# Replacements in a minibinder against a bacterial putative Fis-like DNA-binding protein

The target was a putative Fis-like DNA-binding protein from bacteria.

Target sequence: MVNGKKHTSTRKTSARHRDSVVQLRNKPLRDLTGDALRSYFRDLNGHRPNALYDLVLGEVEPPLFEAVLDYTGGNQSRAAEILGLNRATLRKKLKQYELLG

Starting binder sequence: MSKVEENLEMMELFMELAMTTEDPIEKFGYSFLAGLYLKFAYQAAPEEMKRAIRERLKQGGPIYKDPAFISALKRVAKKDPELQEIIKEFQ

Here is the predicted structure of the unmutated complex.
């Protein structure tokens, strides 16, 4: 729970920080991800994005696959069913991310 | 405010959200967003600003010990030996 003390005299930065946290919490993760990517594209200024799929999904898929494999006790067939991926696709990605045992 | 500073501010806001949520899906998503903003800030930063970022990370805090953040930081550090050494100190 955030500190409820209202007697922070000149701490305008803390109030703006909490207001920003509340605003971000009110947005779906989908929208926040889109905002981040639009900001990234805006900042490229002539630099070509390289391997954008891997840049983004490389931050998401490995921890997702690790968590599901932990949940299934290493059972790739059950993990594929939970993820909604076919088994061959999951195995290829696990090899790519070096998550095969 | 510079683009680097804006991205670091967003990273810190998402790190705070990740550390304060009890929902594992939200924790994962906020940690992912913090990692993206860190990557954006660090890749765009001139070398003197990269050093300032590294010094800020050395000062630490519970947010910087979150495993999802450390994973994102390792990806940023792939070609940065000085940052790799800082990450070792988080262990």
């Amino acid at each position: 729970m955030v500190n409820g003390k209202k007697h922070t005299s000149t701490r305008k930065t803390s109030a703006r920080h909490r207001d920003s946290v509340v605003q971000l919490r009110n947005k779906p993760l989908r929208d926040l991800t889109g905002d981040a990517l639009r900001s990234y594209f805006r900042d490229l200024n002539g630099h070509r994005p390289n391997a954008l799929y891997d840049l983004v999904l490389g931050e998401v898929e490995p921890p997702l696959f690790e968590a599901v494999l932990d949940y299934t006790g290493g059972n790739q067939s059950r993990a594929a069913e939970i993820l909604g991926l076919n088994r061959a696709t999951l195995r290829k990605k696990l090899k790519q991310y070096e998550l095969l045992g | 405010m510079s683009k680097v500073e804006e991205n670091l501010e967003m990273m810190e806001l998402f790190m705070e959200l990740a550390m304060t949520t009890e929902d594992p899906i939200e924790k994962f998503g906020y940690s992912f967003l913090a990692g993206l903003y860190l990557k954006f800030a660090y890749q765009a930063a001139p070398e003197e600003m990269k050093r300032a970022i590294r010094e800020r990370l050395k000062q630490g805090g519970p947010i910087y010990k979150d495993p999802a953040f450390i994973s994102a930081l390792k990806r940023v550090a792939k070609k940065d030996p000085e940052l790799q050494e800082i990450i070792k100190e988080f262990q």

All structures and binding outcomes described here came from computational predictions, and none was measured.

## S31Q

The S31Q replacement, in helix 2 of the binder, was predicted to be helpful. Neither serine nor the longer glutamine made a lasting contact with the target, so the contacts did not explain the gain. This mutant became the best design so far, and Gln31 was carried forward.

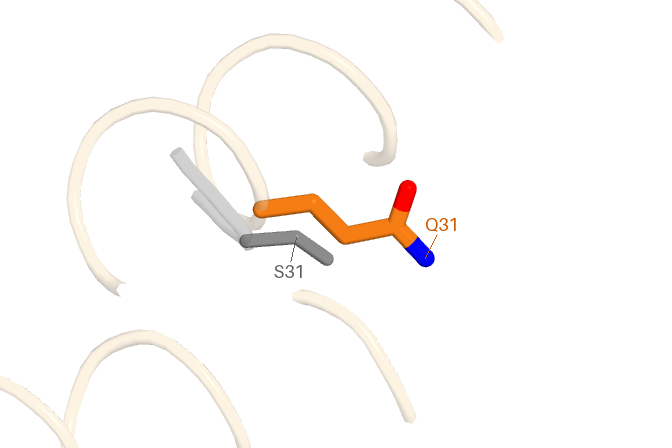
S31Q, with the old side chain in gray and the new one in orange; target residues, blue in the close-ups, were too distant to be drawn here. The close-ups each come from a single predicted structure, whose polar contacts are dashed; the discussion ignores those that don't recur across predictions.

## K39A

K39A was predicted to be harmful and was not kept. Lys39, in binder helix 2, had lain against target Leu55 and Glu59, forming a hydrogen bond to the Leu55 backbone and a salt bridge with Glu59. Alanine only grazed Leu55. Binder Lys3 gained a salt bridge with target Asp43, and binder Arg75 reached target Gly58, but these apparently did not make up for removing a long, positively charged side chain.

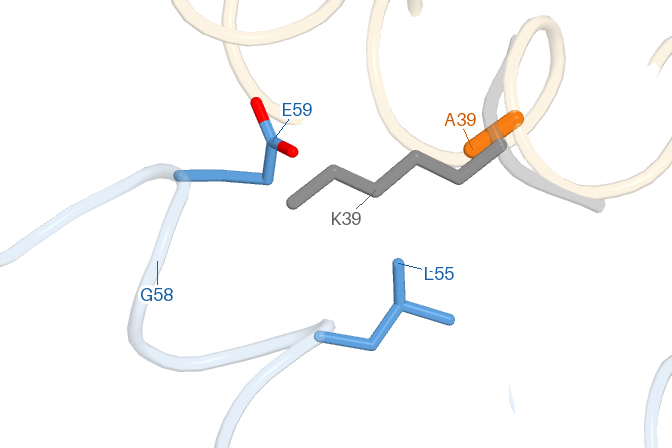
K39A beside target Leu55, Gly58 and Glu59.

## G29F

Introducing phenylalanine into helix 2 with G29F was predicted to be harmful. Binder Gly29 had only brushed target Leu29, whereas the new ring packed against it. Elsewhere, binder Lys3 lost a hydrogen bond to the backbone of target Asp43. The added hydrophobic contact brought no net benefit, possibly because the ring was too bulky for this spot. Glycine was retained.

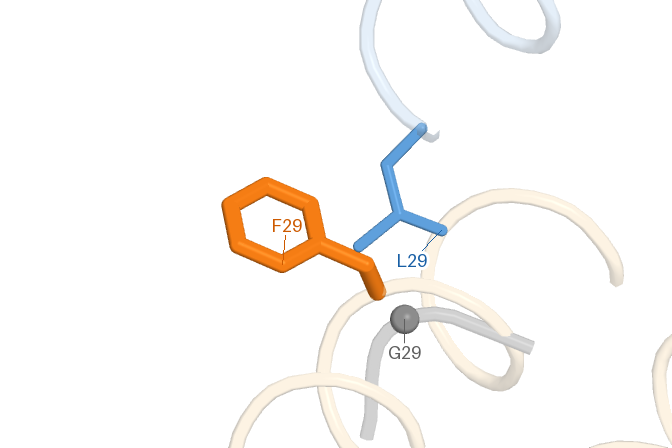
G29F beside target Leu29.

## I25G/Y30L/Q43E

Together, the helix 2 replacements I25G/Y30L/Q43E were predicted to be harmful, and none was kept. Binder positions 25 and 30 lost touch with target Leu29, although binder Phe32 and Leu33 now reached it. Binder Gln43 had formed a hydrogen bond with target Tyr40, while glutamate rested against target Leu55 instead. Losing that bond may have contributed, but the individual effects could not be separated.

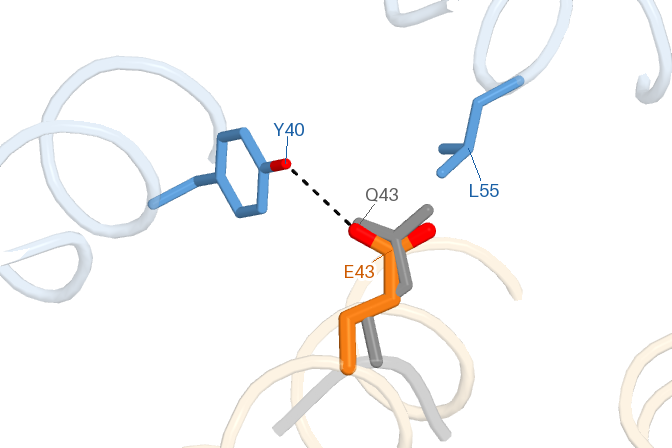
Q43E with target Tyr40 and Leu55.

## F32A/G35D/L36Y

The F32A/G35D/L36Y mutant, also in helix 2, was predicted to be harmful and was set aside. Binder Phe32 had packed against target Thr33, Val56, Glu59 and Val60, a surface that alanine scarcely reached. Binder Asp35 placed a negative charge near target Glu59, which also lost its salt bridge with binder Arg75. Binder Tyr36 traded leucine's contact with target Val56 for contacts with target Ala36 and Glu59, including a hydrogen bond to the Ala36 backbone. Lost packing and charge repulsion were both plausible causes.

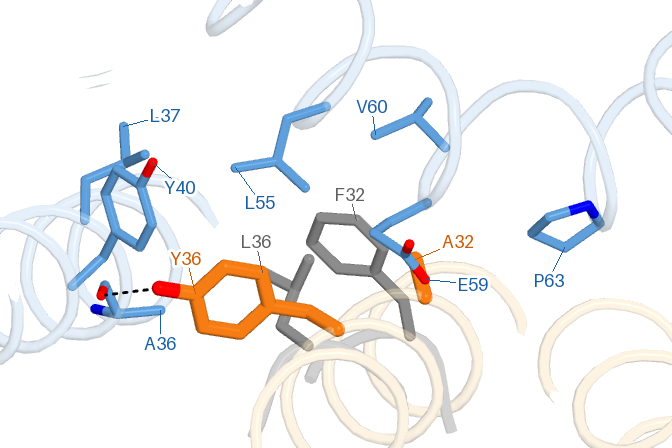
L36Y and F32A among target residues including Ala36, Glu59 and Val60.

## F28A

Removing a helix 2 ring with F28A was predicted to be harmless. Binder Phe28 had rested on target Val60 and Pro63, and alanine held neither contact. Meanwhile, binder Leu33 took over from binder Tyr30 against target Leu29. The ring therefore appeared dispensable despite lying at the interface. With no gain, the best design so far kept Phe28.

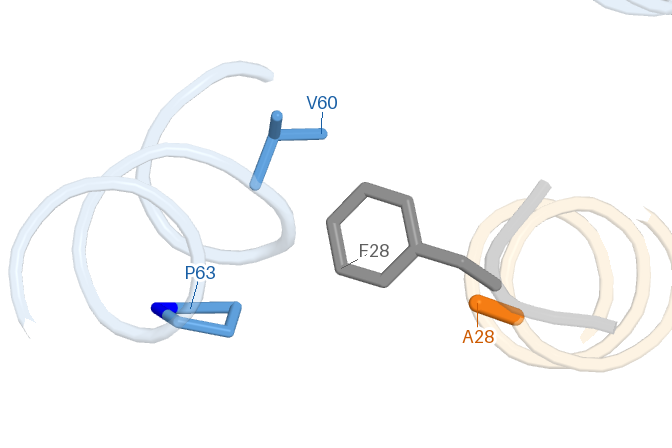
F28A next to target Val60 and Pro63.

## L13Q

In helix 1, L13Q was predicted to be neutral and was not adopted. Binder Leu13 had packed against target Leu24, and glutamine preserved this contact while also reaching target Val21. Its methylene groups probably stood in for part of the leucine's nonpolar surface.

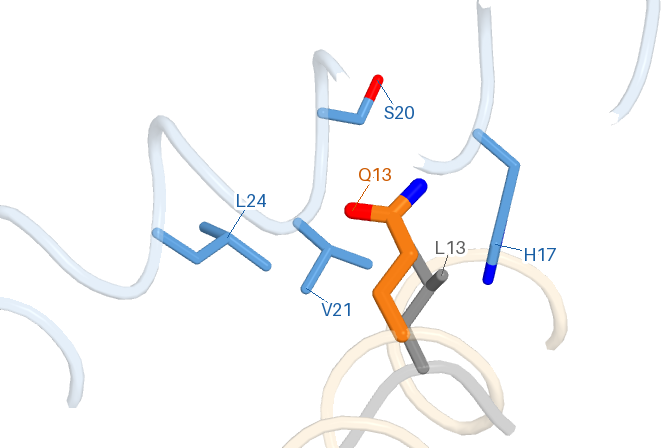
L13Q with target His17, Ser20, Val21 and Leu24.

## M11A

Shortening another helix 1 side chain with M11A was predicted to be harmless. Neither methionine nor alanine engaged the target consistently, which fitted a position contributing little to the interface. The best design so far stayed the same.

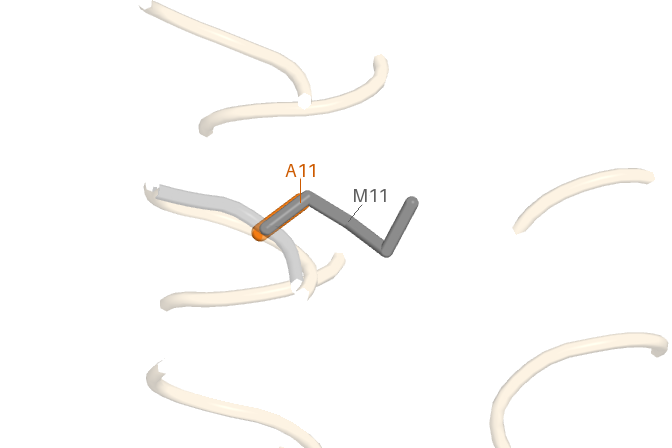
M11A, with no target residue near enough to be drawn.

## F14L/E26Q/Y30I

F14L/E26Q/Y30I was predicted to be very harmful and was discarded. Beforehand, Phe14 in binder helix 1 had packed against target Leu24 and Leu32. In binder helix 2, Tyr30 had lain on target Leu29, and Glu26 had skimmed target Arg25 and Leu29. The mutant could not be placed reliably on the target, leaving its contacts unknown. Removing both aromatic rings from this leucine-rich surface may have mattered, but no single replacement could be blamed.

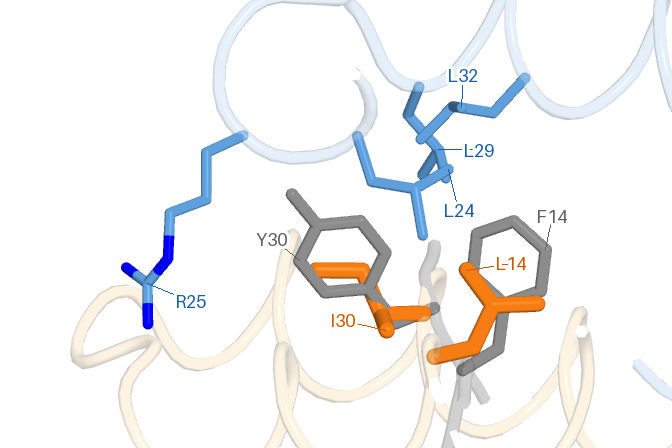
F14L and Y30I with target Leu24, Arg25, Leu29 and Leu32.

## I25A

The single replacement I25A was predicted to be neutral. Ile25, in binder helix 2, had made only a glancing contact with target Leu29, so alanine probably had little to lose. Binder Leu33 again replaced Tyr30 against that leucine, and binder Lys78 gained a hydrogen bond to the backbone of target Gln96. The replacement was not carried forward.

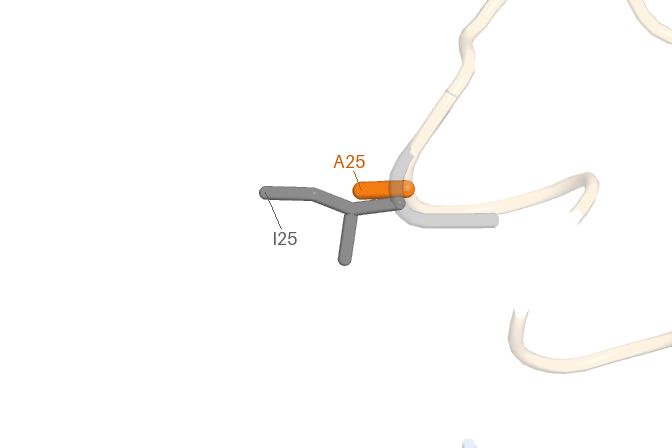
I25A, with no target residue within drawing distance.

## F14V/E16Q/R75S

Combining F14V/E16Q/R75S was predicted to be severely harmful. In the best design so far, binder Phe14 covered target Leu24 and Leu32, binder Glu16 formed a hydrogen bond with target His17, and Arg75 in binder helix 4 formed a salt bridge with target Glu59. No dependable arrangement of the complex emerged for the mutant, which was dropped. Altering hydrophobic and polar contacts at once may have been too disruptive, although the share of each replacement was unknown.

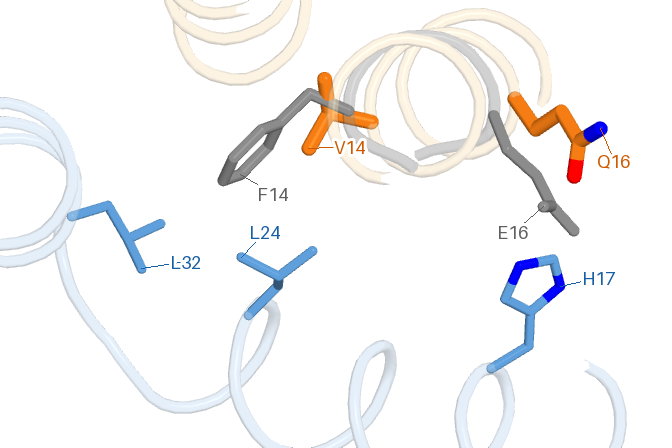
F14V and E16Q with target His17, Leu24 and Leu32.

## F28A/A45D/P62E

The F28A/A45D/P62E mutant was predicted to be very helpful. It became the best design so far, and all three replacements were carried forward alongside S31Q. Binder Ala28 kept the contact with target Pro63 but gave up Val60. Binder Gln31 now reached Pro63 too, and binder Phe32 and Leu33 took over from Tyr30 against target Leu29. Binder Leu33 left target Thr33, and binder Lys39 lost its hydrogen bond to the target Leu55 backbone.

These shifts suggested that helix 2 had settled differently against the target. However, F28A alone had been neutral, so the gain appeared to need one or both loop replacements. Neither Asp45 nor Glu62 of the binder made a persistent target contact, leaving their role unexplained.

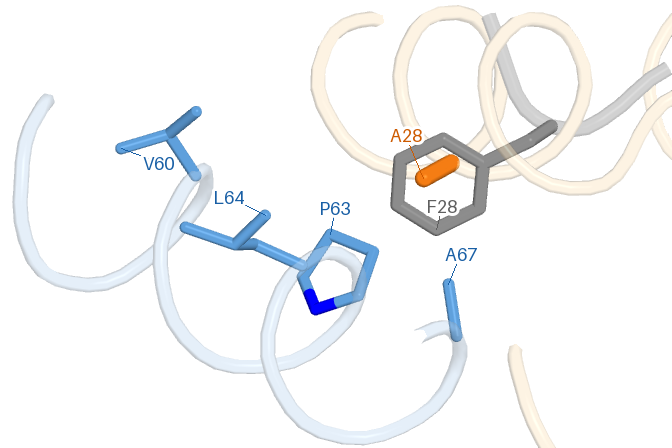
F28A with target Val60, Pro63, Leu64 and Ala67.

## K39Y

On this new background, K39Y was predicted to be very harmful, and lysine was retained. Binder Tyr39 still packed against target Leu55 but lost both the packing and the salt bridge with target Glu59. The hydrogen bond from binder Gln43 to target Tyr40 also disappeared, as did the contact between binder Gln31 and target Pro63. Taken with K39A, this suggested that the position needed a positive charge within reach of Glu59, which neither a small nor an aromatic neutral residue supplied.

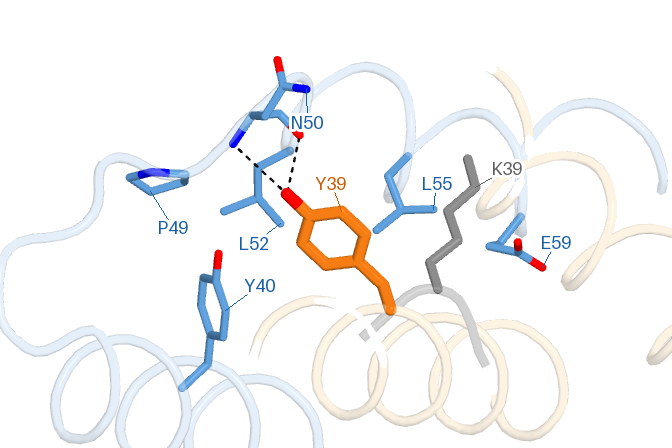
K39Y among target residues including Tyr40, Leu55 and Glu59.

## L13Q repeated

When repeated, L13Q was again predicted to be harmless and was not adopted. Here binder Leu13 contacted target His17, Ser20 and Leu24, and glutamine exchanged Ser20 for Val21 while keeping the others. The agreement between backgrounds suggested that this position tolerated a polar side chain of similar size.

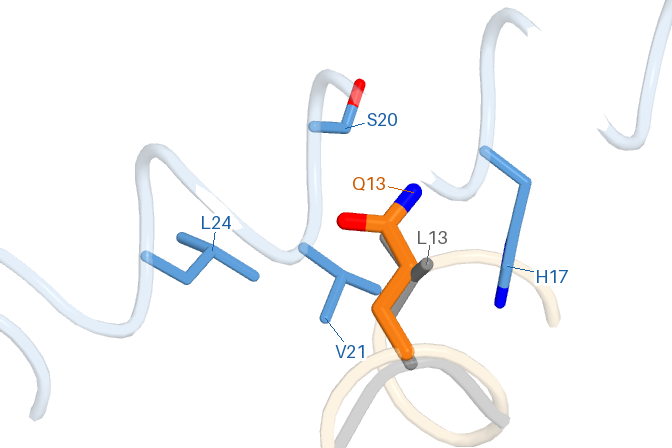
L13Q beside target His17, Ser20, Val21 and Leu24.

## E9M/L36Y/Q43N

E9M/L36Y/Q43N was predicted to be strongly harmful and was rejected. In binder helix 1, methionine lost the contact that Glu9 had made with target Lys12. Binder Tyr36 kept leucine's contacts with target Val56 and Glu59 and added a hydrogen bond to the Val56 backbone. Binder Asn43, shorter than glutamine, no longer bonded to target Tyr40, and binder Ala28 and Gln31 left target Pro63. Both mutants containing Tyr36 thus fared worse despite a new hydrogen bond, although neither isolated that replacement.

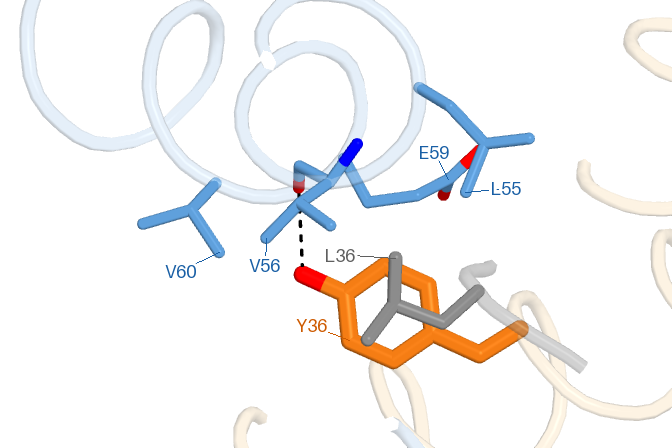
L36Y with target Leu55, Val56, Glu59 and Val60.

## E26I/F32E/Q43N

The helix 2 combination E26I/F32E/Q43N was predicted to be highly harmful and was not kept. Binder Glu32 lost phenylalanine's contacts with target Leu29, Thr33 and Val56, lying against target Glu59, Val60 and Pro63. A carboxylate was probably ill suited to a largely nonpolar patch bordered by another acid. Binder Asn43 again lacked the hydrogen bond to target Tyr40, and binder Ile26 only brushed target Leu29, so the loss could not be assigned to F32E alone.

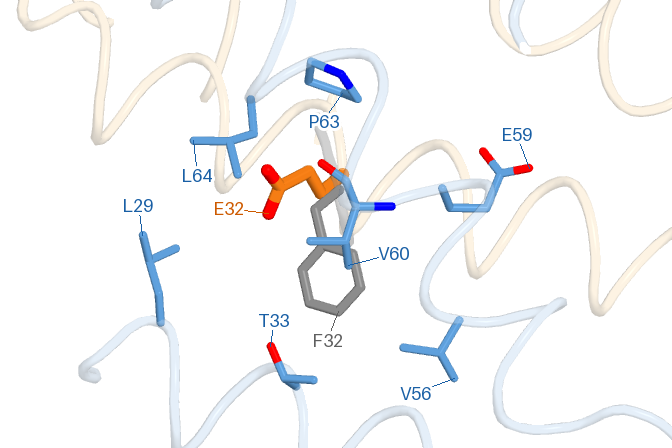
F32E among target residues including Leu29, Thr33, Val56, Glu59 and Val60.

## F14Q

Exchanging an aromatic residue for a polar one with F14Q was predicted to be harmless. Binder Phe14 had packed against target Leu24 and Leu32, whereas glutamine only grazed Leu24; binder Leu33 regained target Thr33. The ring appeared unnecessary on this background, which cautioned against attributing the earlier losses with F14L and F14V to position 14 alone. The replacement offered no gain and was not adopted.

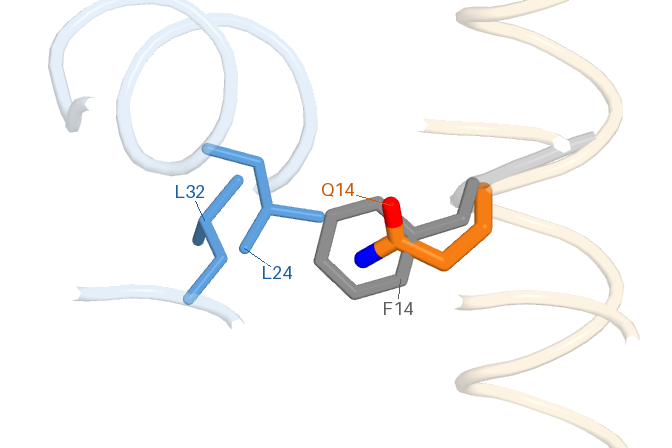
F14Q beside target Leu24 and Leu32.

## Overall best design

The best design carried F28A/S31Q/A45D/P62E. Together, these replacements were predicted to be very helpful relative to the starting binder, and the interface was modelled with confidence.

Final binder sequence: MSKVEENLEMMELFMELAMTTEDPIEKAGYQFLAGLYLKFAYQADPEEMKRAIRERLKQGGEIYKDPAFISALKRVAKKDPELQEIIKEFQ

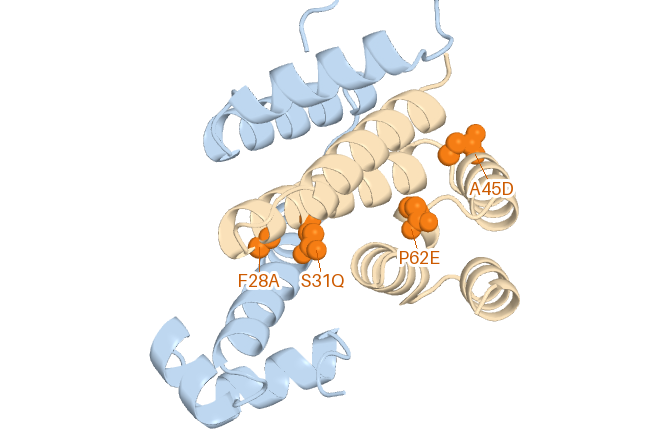
The final complex, with the target in pale blue, the binder in pale orange and the side chains that differ from the start as orange spheres.

## What the predictions favored

Binder helix 2 carried much of the interface. The clearest preference was for lysine at position 39, paired with target Glu59, since both alanine and tyrosine were predicted to be harmful. Combined replacements suggested, less firmly, a large hydrophobic residue at binder position 32, against target Leu29, Val56 and Val60, and a glutamine at position 43, long enough to bond with target Tyr40. Binder Leu33, Leu36, Tyr37 and Phe40 supplied further packing, and Arg75 in helix 4 also paired with target Glu59, although none was tested alone.

In binder helix 1, Met10, Leu13, Phe14 and Leu17 gathered around target Leu24, with glutamine tolerated at either position 13 or 14. Binder Glu12, Glu16 and Thr20 made polar contacts with target Lys12, His17, Arg18 and Arg25, but their individual importance was not established.

The predictions favored binder Gln31 and the combination of Ala28 with acidic loop residues at positions 45 and 62. They disfavored removing the charge at binder position 39 or placing phenylalanine at position 29. With less certainty, they also argued against acidic binder residues at positions 32 or 35 near target Glu59, tyrosine at position 36, and asparagine or glutamate at position 43.